# Side-chain chemistry of a minibinder against an isochorismatase-like protein

A surface that combines strand backbone, hydrophobic helix faces and charged side chains poses a mixed chemical problem: a binder must cover the nonpolar groups while finding partners for the polar ones. Here that surface belongs to an isochorismatase-like domain-containing protein from Pseudomonas fluorescens, and the binder has 78 residues.

Target sequence: MHQALPIIDIQPSFTPPQWLIDGTRTLIGTLPSAATVERHDESKTPFQKQLGWHPAPDDDSLIQADRIFIKHGYAPSPQTIEFLQSLKVERVLVCGLQTDTCCLAAGFALFGRREQRQPYPHCAAH

Starting binder: ELKEVDFILMPSSRKDENGEYLPIALRITPDKDKSDGDKYVYKVEAYGVPASDKERLKEIAKYLAKEFGVDDVKLKFL

All structures and binding effects described here are computed, and none has been measured. Each variant mutates the best binder so far, called the reference, and is compared with it.

## The loops and the helix end

The first mutation is I8T, at an isoleucine that rests against target L93 and shares a backbone hydrogen bond with V94. By the model, this variant is less likely to bind than the starting design. Threonine keeps both interactions, so the contacts leave the loss unexplained.

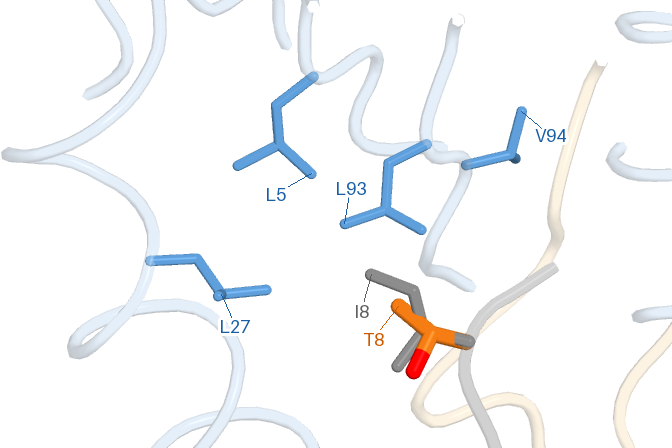
I8T beside target L5, L27, L93 and V94, with the old side chain gray, the new one orange and target residues blue. In every panel, a dashed line is a polar contact in that particular model; the text counts only contacts that most of the models share.

F68W enlarges a helix residue that contacts target A105, F108 and A109 and bonds to the R113 backbone. The mutation is predicted to be damaging. Tryptophan reaches target A75 and Q116 but gives up A105 and R113, suggesting that the larger ring fits awkwardly.

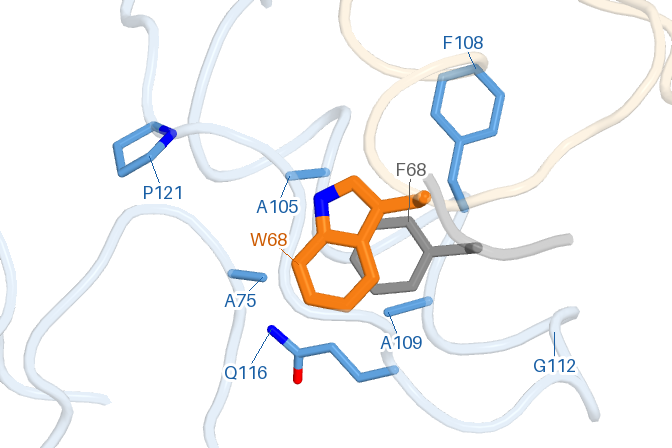
F68W among target A75, A105, F108, A109 and Q116.

S13V replaces a loop serine with no persistent target contact. It is predicted to be advantageous and enters the reference. Valine lies against target D100, although binder F68 loses its bond to target R113. The added packing or a stiffer loop may account for the gain.

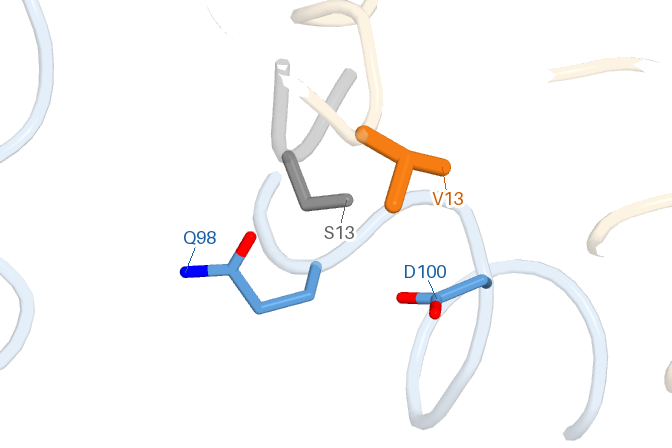
S13V near target Q98 and D100.

## The sheet and the helix face

Binder L26, a strand residue that only grazes target T99, is mutated in L26T. The variant is far less likely to bind, by the model, and no reliable bound arrangement emerges. With so little direct contact, leucine may serve mainly to support the binder's fold.

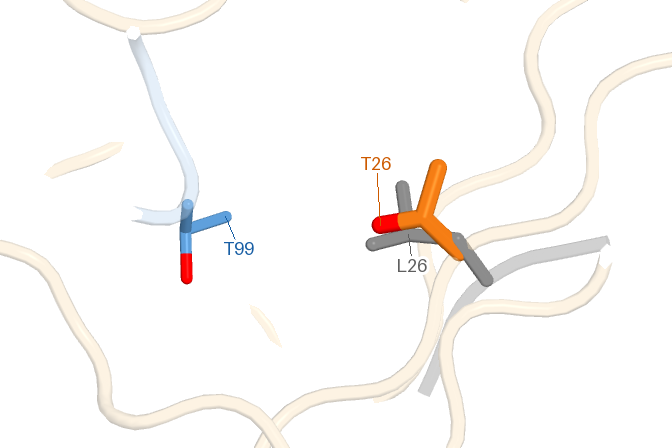
L26T near target T99.

D6E/I60S alters two regions. Binder D6 forms a salt bridge with target R91, touches L93 and pairs with the V92 and V94 backbone, while binder I60 contacts target D100 and C123. The pair is predicted to be advantageous, and both mutations are kept. E6 preserves the bridge and pairing, S60 donates a hydrogen bond to the target D100 backbone, and binder L9 gains a backbone bond to target G96. The new bonds plausibly help, but neither mutation can be credited alone.

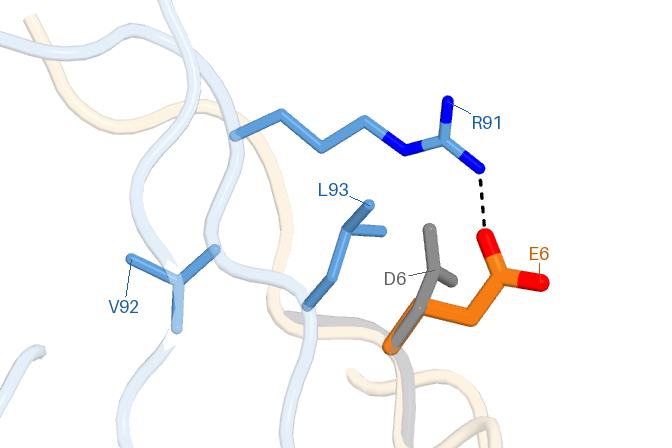
D6E alongside target R91, V92 and L93.

In P11V/E59D, the original proline contacts target W19, L20 and L97 and makes a backbone hydrogen bond to T99, whereas the glutamate merely brushes target Y120. This combination is predicted to be damaging. V11 exchanges target L20 and L97 for P17, D59 has no lasting contact, and binder Y21 loses its hydrogen bond to target W19. Disturbance around the proline site is a possible cause, though E59D may contribute.

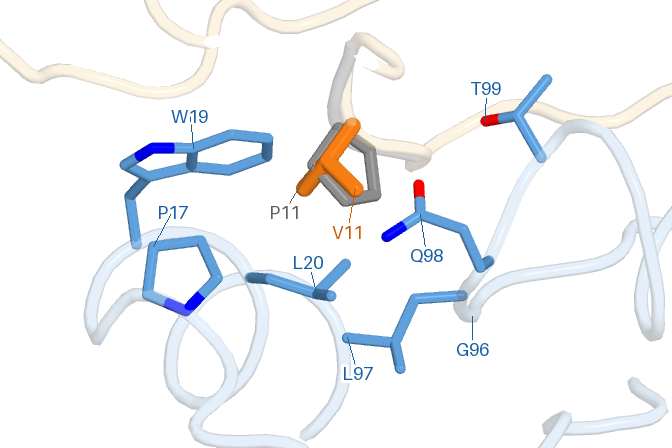
P11V among target P17, W19, L20, L97 and T99.

L64F introduces a ring where a helix leucine meets target T101, L104 and F108. The model makes this variant more likely to bind, and it becomes the reference. Phenylalanine retains target T101 and L104 and trades F108 for Y74 and A105, probably filling this largely nonpolar space more completely.

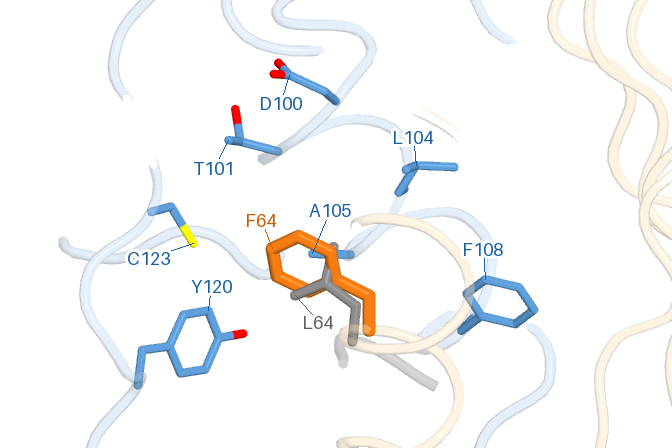
L64F with target T101, L104, A105 and F108.

R56Y removes an arginine that forms a salt bridge with target D100 and a hydrogen bond to the A124 backbone. The change is predicted to be tolerated, with no clear gain, so the reference keeps arginine. Tyrosine finds no stable partner, implying that the original interactions add little net benefit, as is common for exposed ion pairs.

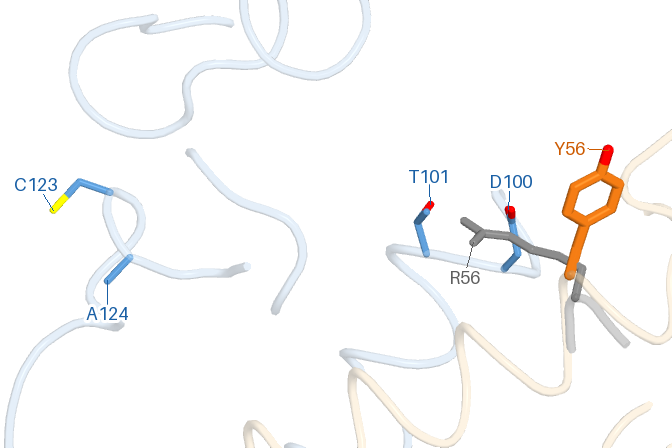
R56Y near target D100, T101, C123 and A124.

## The N-terminus and the paired strands

E1D shortens a terminal glutamate that lies only loosely against target V89 and E90. By the model, the variant is about as likely to bind, and it is not adopted. Aspartate keeps the same charge and the same marginal contacts.

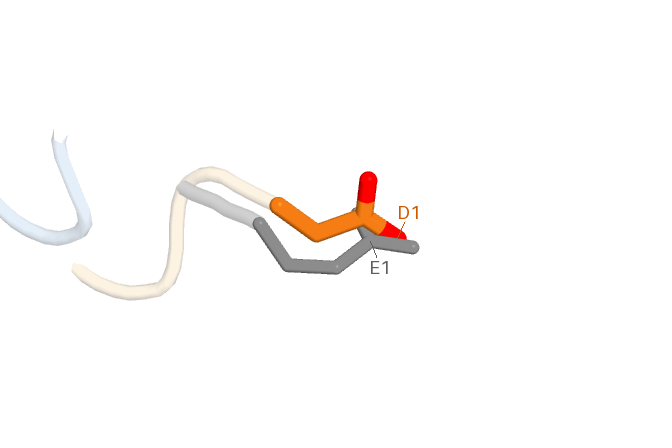
E1D, with no target residue near enough to be drawn.

P11V now appears alone, in a reference whose proline contacts target W19 and L97 and bonds to T99. It is predicted to be severely damaging. Valine instead pairs with the backbone of target V94 and G96, and binder Y21 again loses its bond to target W19. The new partners suggest a slipped strand register, which proline, lacking a backbone NH, may discourage.

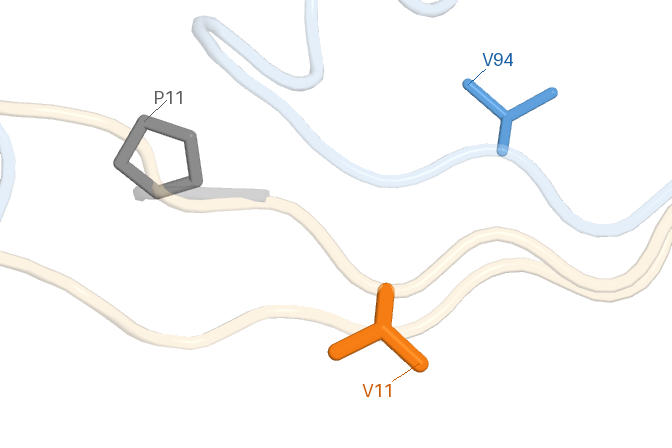
P11V near target V94, with the old binder laid onto the new pose.

E4F/F7L changes two residues of the first strand. Binder E4 makes a salt bridge with target R91 and backbone bonds with E90 and V92; binder F7 sits against target V94, C103 and G107. The result is less likely to bind, by the model. F4 keeps the backbone bonds without the bridge, L7 swaps target G107 for L104, and binder L9 loses its bond to target G96. Either lost charge pairing or altered packing could be responsible.

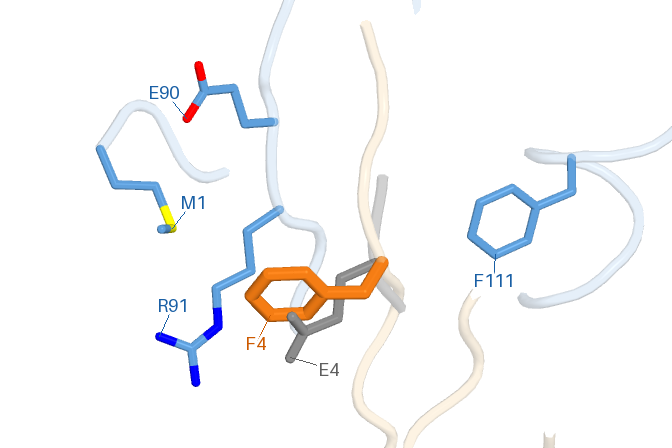
E4F with target M1, E90, R91 and F111.

L2N/E4D shortens that same glutamate and replaces a leucine nestled among target R91, V92, L110 and F111. Together they are predicted to be strongly damaging. D4 preserves the glutamate's interactions, but N2 only skims target E90, and binder K3 loses its backbone bond to that residue. The contacts point to a lost hydrophobic anchor, although L2N is not tested alone.

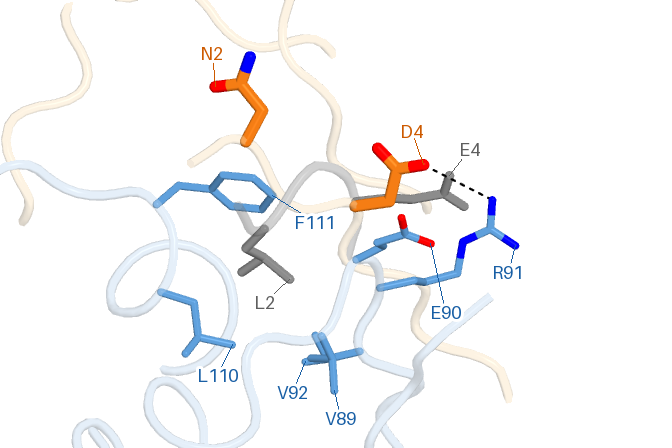
L2N/E4D beside target E90, R91, V92, L110 and F111.

In M10F/Y40F, the methionine being replaced touches target T99 and C103, and the tyrosine has no consistent contact. The model leaves this variant much less likely to bind. F10 keeps both neighbors, F40 reaches target R113, and binder V5 loses contact with target V92. These modest shifts do not explain so large a decline.

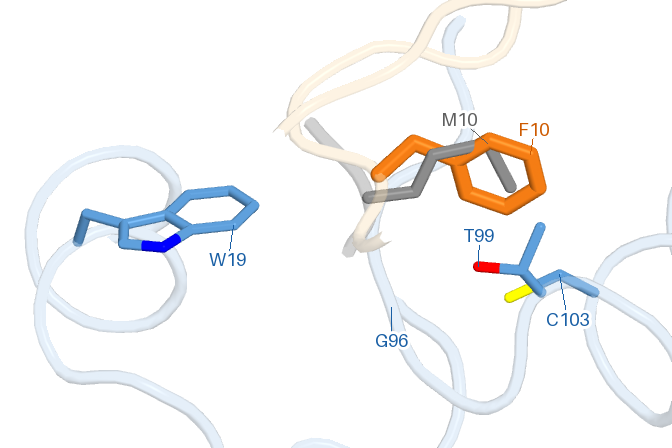
M10F among target W19, G96, T99 and C103.

L9N/A61I mutates a leucine that contacts target G23 and C95 and pairs with G96, along with an alanine facing target L104. The double mutation is predicted to be damaging. N9 retains only glancing contacts, while I61 extends to target F108, which binder V73 no longer touches. A polar amide in nonpolar surroundings, crowding near F108, or both may be the cause.

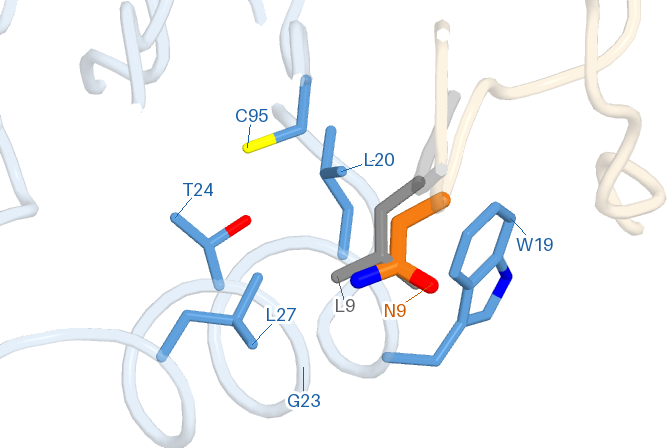
L9N near target W19, L20, G23 and C95.

## The two flanks of the interface

V13P/F68E replaces the valine against target D100 and the phenylalanine contacting target A75, A105, F108, A109, R114 and Q116. The pair is predicted to be advantageous and is carried forward. P13 scarcely reaches D100, whereas E68 still touches F108 and A109 and adds a salt bridge and backbone bond to R114. Binder E1, D38 and Y40 gain polar interactions with target R113, R117 and Q116, respectively. An acid probably suits this arginine-rich segment, and proline may stiffen the loop, but their effects are not separated.

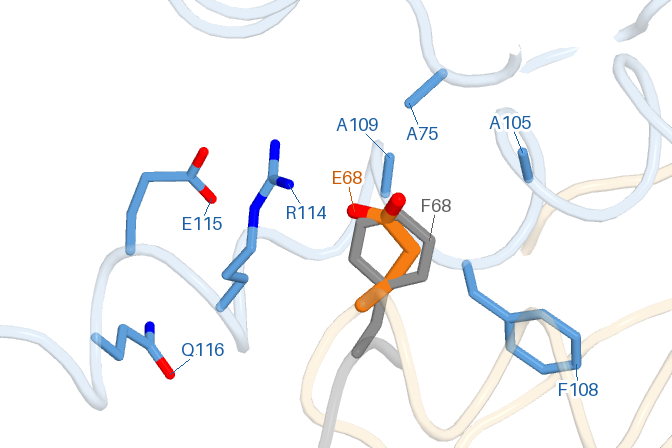
F68E with target F108, A109, R114 and Q116.

P11L puts a longer side chain in place of the proline that contacts target W19 and L97 and bonds to T99. By the model, this variant is far less likely to bind. Leucine keeps those partners and adds target P17, yet the bond from binder Y21 to target W19 is among the interactions lost. Proline's backbone geometry therefore seems more important than extra nonpolar surface.

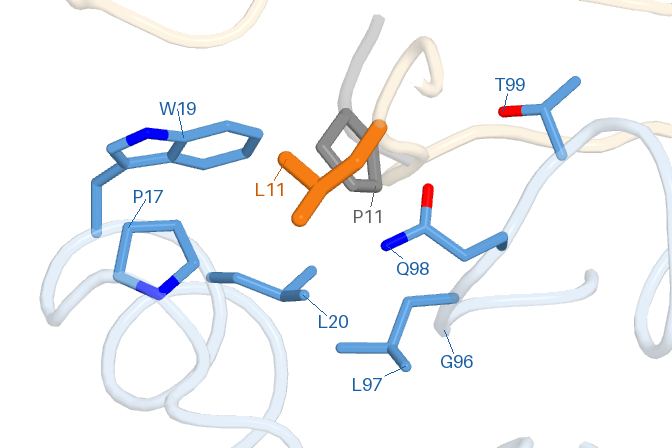
P11L among target P17, W19, L97 and T99.

## The interface as a whole

The best design carries D6E/S13P/I60S/L64F/F68E. It is far more likely to bind than the starting design, by the model, and its interface is predicted with confidence.

Final binder: ELKEVEFILMPSPRKDENGEYLPIALRITPDKDKSDGDKYVYKVEAYGVPASDKERLKESAKYFAKEEGVDDVKLKFL

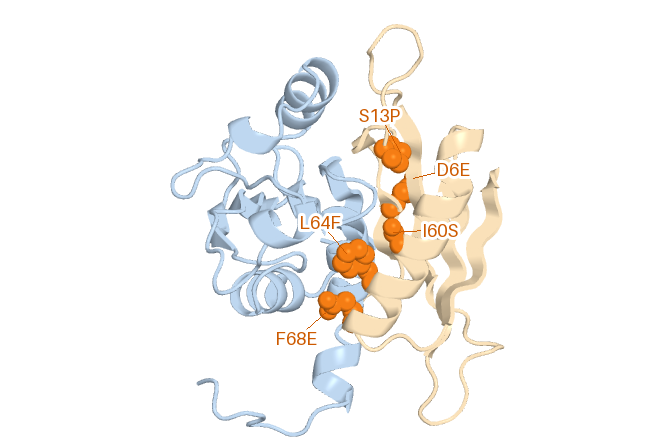
The final complex, with the target pale blue, the binder pale orange and side chains that differ from the start as orange spheres.

The predictions favor a binder whose residues 3 to 9 pair with the backbone of target E90, V92, V94 and G96, with acids at binder positions 4 and 6 facing target R91. Along this segment they favor keeping nonpolar L2, F7, I8, L9 and M10, although only I8 is tested alone, and especially proline at position 11, against target W19 and L97.

On the binder's helix, the preferred combination is a small hydrogen-bond donor at 60 near target D100, phenylalanine at 64 against target L104 and A105, and glutamate at 68 beside target R114. Binder positions 1 and 56 appear more permissive. The predictions argue against replacing binder P11, placing tryptophan at 68, or introducing polar residues at 8 and 26. Less directly, the paired mutations caution against asparagine at 2 or 9 and bulkier residues at 10 or 61.